Client: A tyrosine sits in a loop of my target, the PRC barrel domain of Aquifex aeolicus ribosome maturation factor RimM. How does my 87-residue minibinder meet it?

Target: EEEYYAYELVGMEVETDKGKKLGKVERVQDMGPYDALVLDKENLLVPFVSDIVLKVDKENKKIIVKEELL

Starting binder: DKEFKKLLKLSEKEFAKKRKKLLKFVIKEARKEKKDKELRRPLNEMKSHLIAIKDKPEAVKHLIKVFKKIAKTSPKEAEKILKVLKQ

Consultant: Every structure and outcome here is a computed prediction, with nothing measured. That tyrosine, Tyr34, meets Ser48, His49 and Ala52 on the binder's third helix, while the second and fourth helices add flanking contacts. Each variant swaps binder residues and is compared with the template, the best design so far.

Client: What does Ser48Ile do? The serine hydrogen-bonds to target Tyr34 and rests against Leu45 and Pro47.

Consultant: Predicted binding is about the same, so the template stays. Isoleucine touches target Met31, Tyr34, Leu45 and Pro47 and bonds to Tyr34 through its backbone. The added packing may offset contacts lost by binder Arg31 and Asp55.

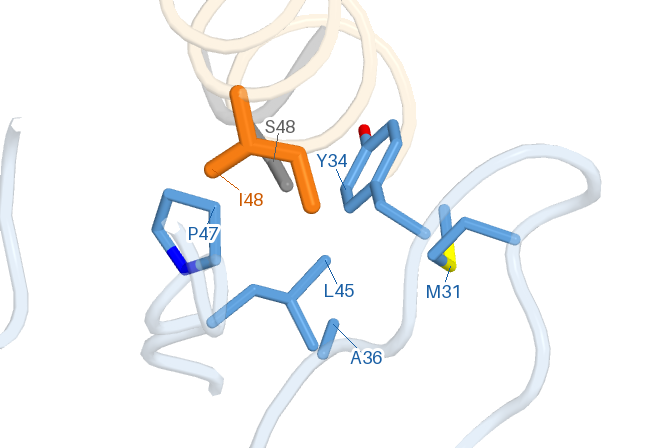
Ser48Ile, old side chain gray and new orange, with target Met31, Tyr34, Leu45 and Pro47 in blue. Dashes in these pictures mark polar contacts in a single prediction; a bond that most other predictions lack is treated as absent in the text.

Client: And Ser48Trp with His62Phe, which replaces a fourth-helix contact with target Pro33?

Consultant: That is a large predicted loss, and the binder has no reliable placement. Tryptophan may overfill position 48, but neither swap is isolated.

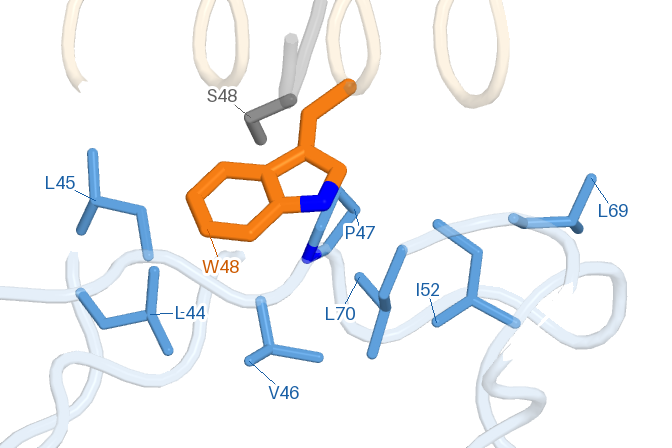
Ser48Trp with target Leu45, Pro47, Ile52 and Leu69.

Client: Lys47, in the third helix, only grazes target Leu44, Leu69 and Leu70. What about Lys47Ile?

Consultant: It is inferior by the score. Isoleucine makes no lasting target contact, perhaps because a short, branched side chain cannot reach those leucines.

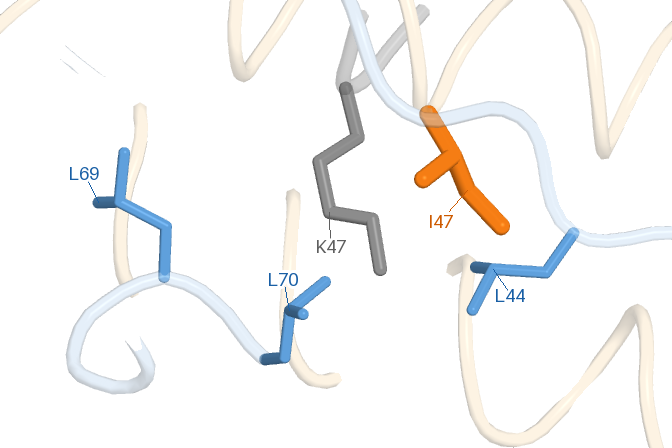
Lys47Ile with target Leu44, Leu69 and Leu70.

Client: Take His49Ser with Glu58Trp. The histidine touches target Met31 and hydrogen-bonds to Tyr34; the fourth-helix glutamate lies against target Pro33.

Consultant: Predicted binding is weaker. Tryptophan still meets Pro33, but serine retains only the backbone bond to Tyr34. Losing the histidine ring is a plausible cause, though either swap could contribute.

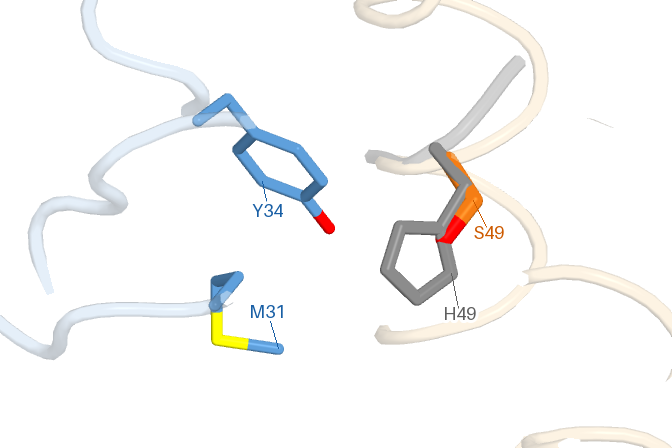
His49Ser with target Met31 and Tyr34.

Client: What about His49Glu and Glu58Phe at those same positions?

Consultant: The calculation strongly disfavors them, and the complex is uncertain. A carboxylate may be a poor substitute for a ring beside target Met31 and Tyr34, but the phenylalanine's share is unknown.

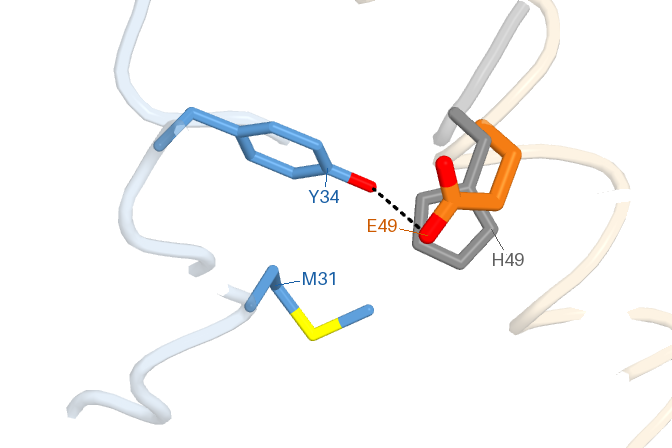
His49Glu with target Met31 and Tyr34.

Client: Asp55, in a binder loop, touches target Val49 and hydrogen-bonds to Ser50. How does Asp55Trp fare?

Consultant: It gives a predicted loss. Tryptophan lies against target Val49 and Asp51 without bonding to Ser50, and its bulky ring apparently fails to compensate.

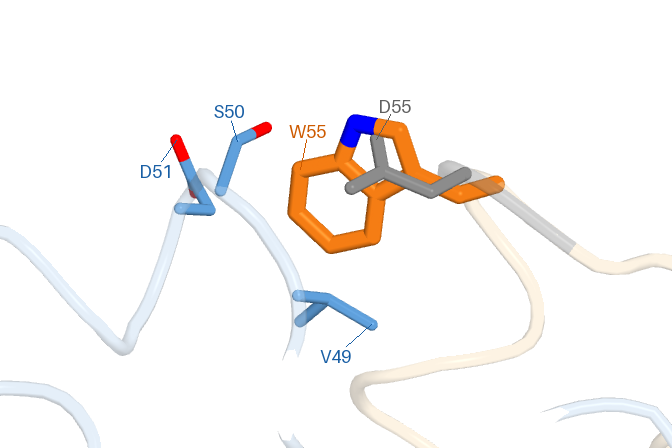
Asp55Trp with target Val49, Ser50 and Asp51.

Client: Suppose Asn44Trp accompanies His49Phe. The third-helix asparagine bonds to target Asn43's backbone, and the histidine to Tyr34.

Consultant: This variant is inferior by the score, with no dependable arrangement to inspect. Phenylalanine cannot supply histidine's side-chain hydrogen bond, which might matter, as might losing the asparagine.

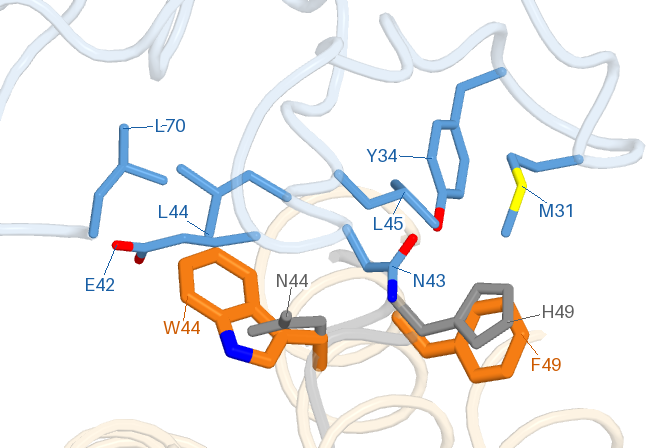
His49Phe and Asn44Trp with target Met31, Tyr34, Asn43 and Leu45.

Client: On the second helix, Ile27 leans on target Leu69. What happens with Ile27Met?

Consultant: Predicted binding weakens. Methionine touches target Leu70 instead, suggesting that isoleucine's branched shape fits Leu69 better.

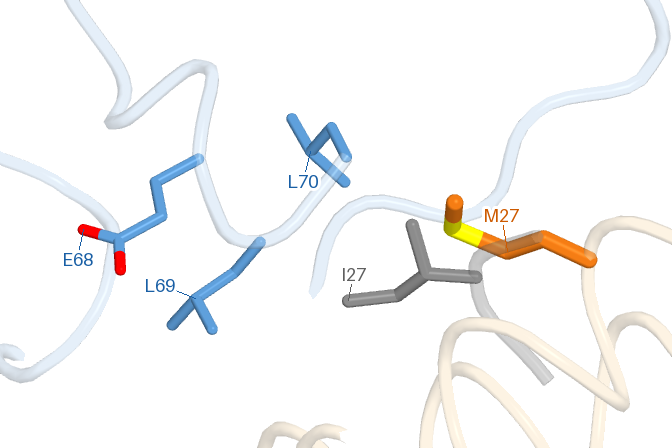
Ile27Met with target Glu68, Leu69 and Leu70.

Client: And Ile51Trp? That third-helix isoleucine nestles among target Pro47, Ile52 and Leu69.

Consultant: The calculation disfavors it. Tryptophan keeps those partners, but binder Lys54 loses its salt bridge to target Asp51. Extra bulk may shift the adjoining loop, despite some new packing there.

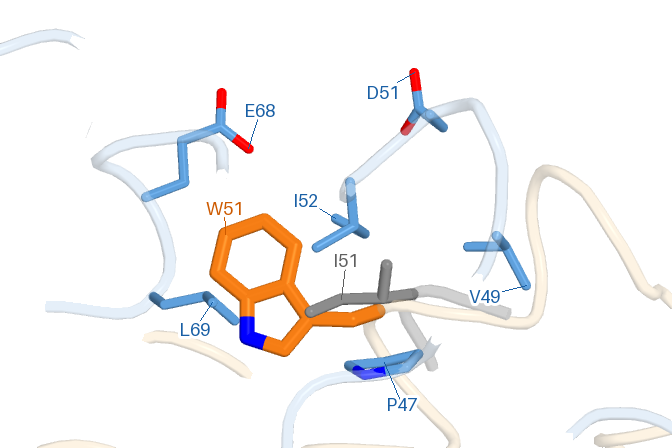
Ile51Trp with target Pro47, Asp51, Ile52 and Leu69.

Client: Back at the contact with target Leu69, what does Ile27Phe do?

Consultant: It brings a predicted loss. The ring merely brushes target Leu70, whose backbone loses its bond from binder Arg31. Shape seems to matter here beyond hydrophobicity.

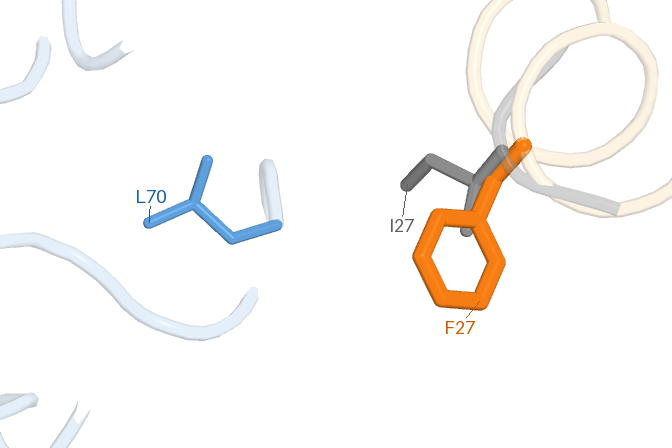
Ile27Phe with target Leu70, the old binder overlaid on the new pose.

Client: Consider Leu23Ala with Asp55Leu. The second-helix leucine skims target Leu69, and the aspartate bonds to target Ser50.

Consultant: The pair is level by the score and is not kept. Alanine has no stable contact, while Leu55 touches target Val49, Ser50 and Asp51. That packing may replace the hydrogen bonds better than tryptophan's does, though the alanine's effect is unknown.

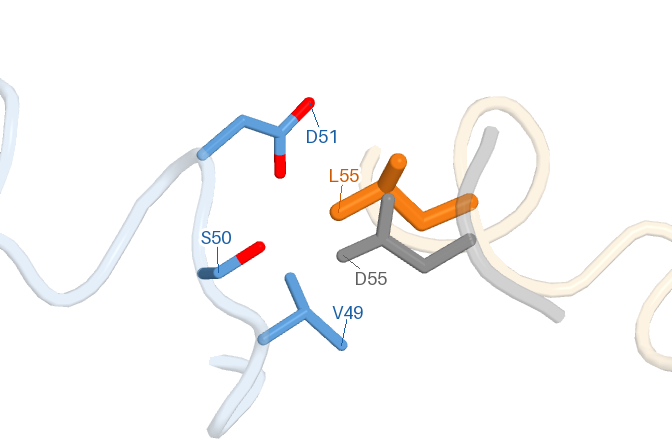
Asp55Leu with target Val49, Ser50 and Asp51.

Client: What of Arg31Met with His49Arg? The second-helix arginine bonds to target Leu70's backbone, and the histidine meets Met31 and Tyr34.

Consultant: Predicted binding is far weaker, and the binder's position is unresolved. Both swaps alter hydrogen-bonding residues, so either could be responsible.

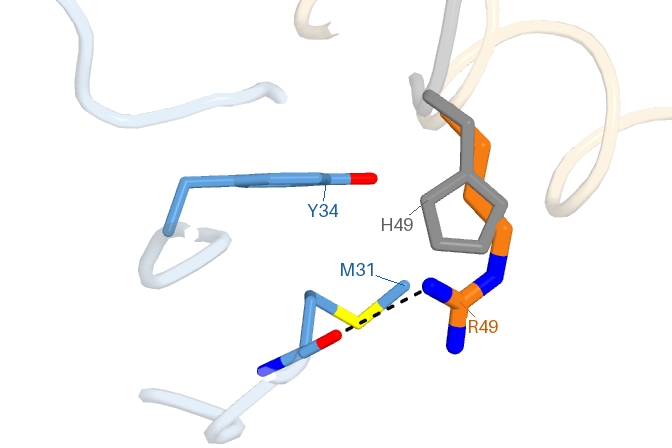
His49Arg with target Met31 and Tyr34.

Client: How about Lys47Arg, where lysine just reaches target Leu44, Leu69 and Leu70?

Consultant: It gives a large predicted gain and becomes the template. Arginine settles against target Leu70, although binder His49 loses touch with Met31. Its length and flat guanidinium group probably offer packing that lysine and isoleucine cannot.

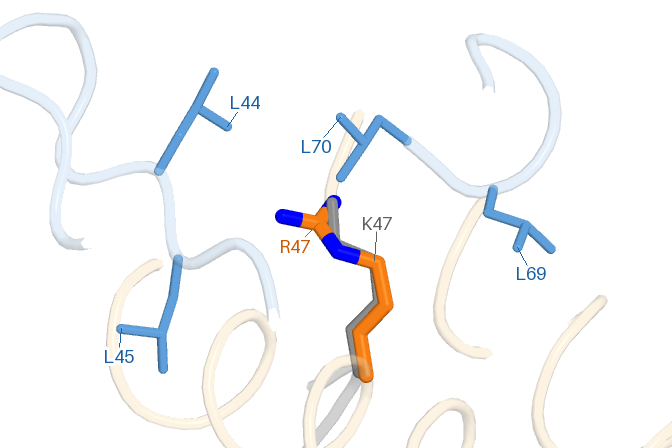
Lys47Arg with target Leu44, Leu45, Leu69 and Leu70.

Client: And Arg41Phe with Asn44Gln? That third-helix arginine sits near target Arg27, a like charge; the asparagine bonds to target Asn43.

Consultant: The pair is far inferior by the score. Phenylalanine meets target Asn43 and Leu45, and glutamine touches Leu44 and bonds to Leu45's backbone. However, binder Ser48 loses its bond to Tyr34 and binder Ile51 leaves Pro47, so the new contacts may displace the helix.

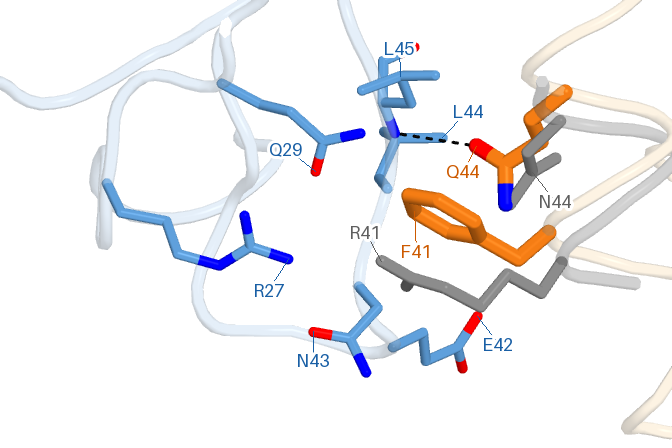
Asn44Gln and Arg41Phe with target Arg27, Asn43, Leu44 and Leu45.

Client: What about Ser48Phe with Lys56Ile? The serine bonds to target Tyr34, and the fourth-helix lysine lightly touches target Pro33 and Tyr34.

Consultant: The calculation heavily disfavors this variant and yields no trustworthy complex. As with tryptophan, a ring at position 48 may crowd the interface, though both cases include another swap.

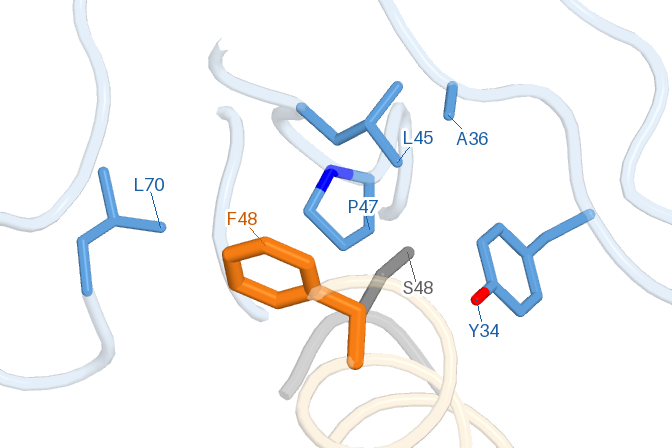
Ser48Phe with target Tyr34, Leu45 and Pro47.

Client: Pro57Lys and Phe67Gln replace fourth-helix residues with no persistent target contact. What follows?

Consultant: Predicted binding is stronger, and both join Arg47 in the template. Neither new residue steadily touches the target. Elsewhere, binder Ser48 switches its hydrogen bond from target Tyr34 to Leu45's backbone, and binder Arg31 gains packing against Leu70, while bonds to target Ser50 and Asp51 are lost. These contacts do not clearly explain the gain.

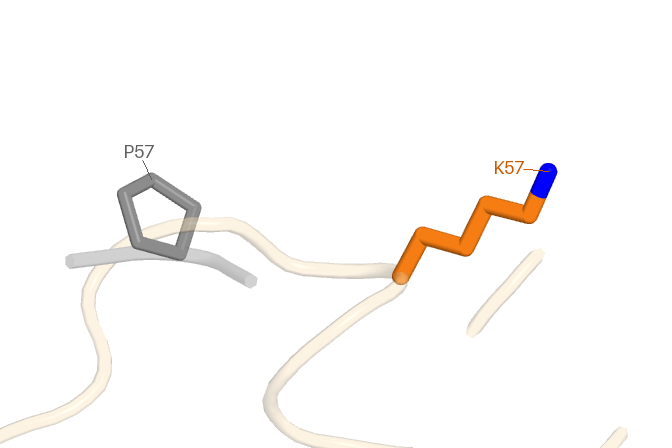
Pro57Lys, the old binder overlaid on the new pose, with no target residue near enough to draw.

Client: And Asp1Met with Lys35Glu, at binder loop positions that also lack steady contacts?

Consultant: Predicted binding is essentially unchanged, so the template stands. Binder Ser48 returns its bond to target Tyr34, but neither new side chain engages the target, which probably explains the tie.

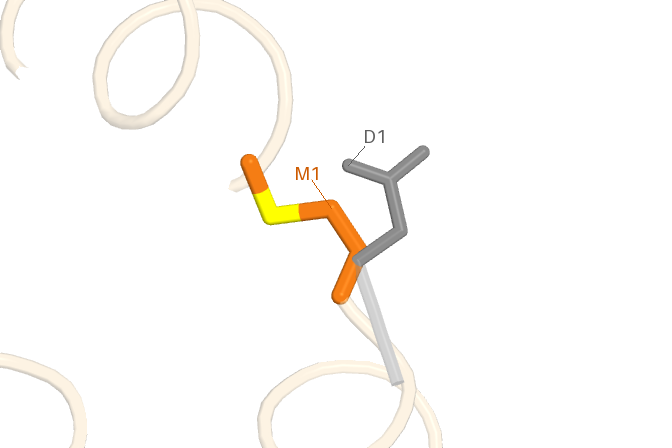
Asp1Met, with no target residue near enough to draw.

Client: What does Arg41Phe do alone? The arginine now touches target Asn43 and remains near Arg27.

Consultant: It is about even by the score and is not adopted. Phenylalanine rests on target Leu45, whose backbone gains a bond from binder Arg47. This points to Asn44Gln, or the combination, as the source of the earlier loss, although the template differs.

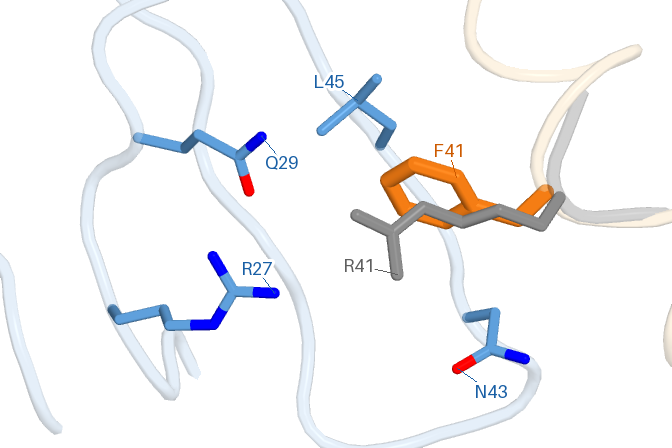
Arg41Phe with target Arg27, Gln29, Asn43 and Leu45.

Client: Which design comes out best overall?

Consultant: The one carrying Lys47Arg, Pro57Lys and Phe67Gln, with a confidently modelled interface and far stronger predicted binding than the start: DKEFKKLLKLSEKEFAKKRKKLLKFVIKEARKEKKDKELRRPLNEMRSHLIAIKDKKEAVKHLIKVQKKIAKTSPKEAEKILKVLKQ

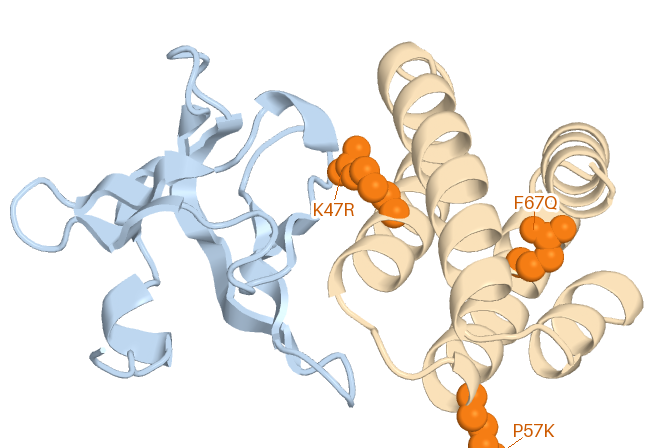
The final complex, target pale blue and binder pale orange, with changed side chains as orange spheres.

Client: So what does this target want from a binder?

Consultant: The predictions favor a helix lying across target Tyr34 and Pro47, with arginine at binder position 47 reaching target Leu70, the clearest single gain. They favor isoleucine at binder positions 27 and 51 against the hydrophobic patch around target Leu69, and Lys57 with Gln67 as a pair. Binder His49 and Asn44 seem worth keeping for their hydrogen bonds to target Tyr34 and Asn43, although neither is swapped alone. Binder position 48 accepts serine or isoleucine, 41 accepts arginine or phenylalanine, and 55 appears to tolerate leucine.

The predictions disfavor tryptophan at 51 or 55, methionine or phenylalanine at 27, isoleucine at 47 and, less certainly, aromatic rings at 48. This surface appears to reward reach and close fit over added hydrophobic bulk.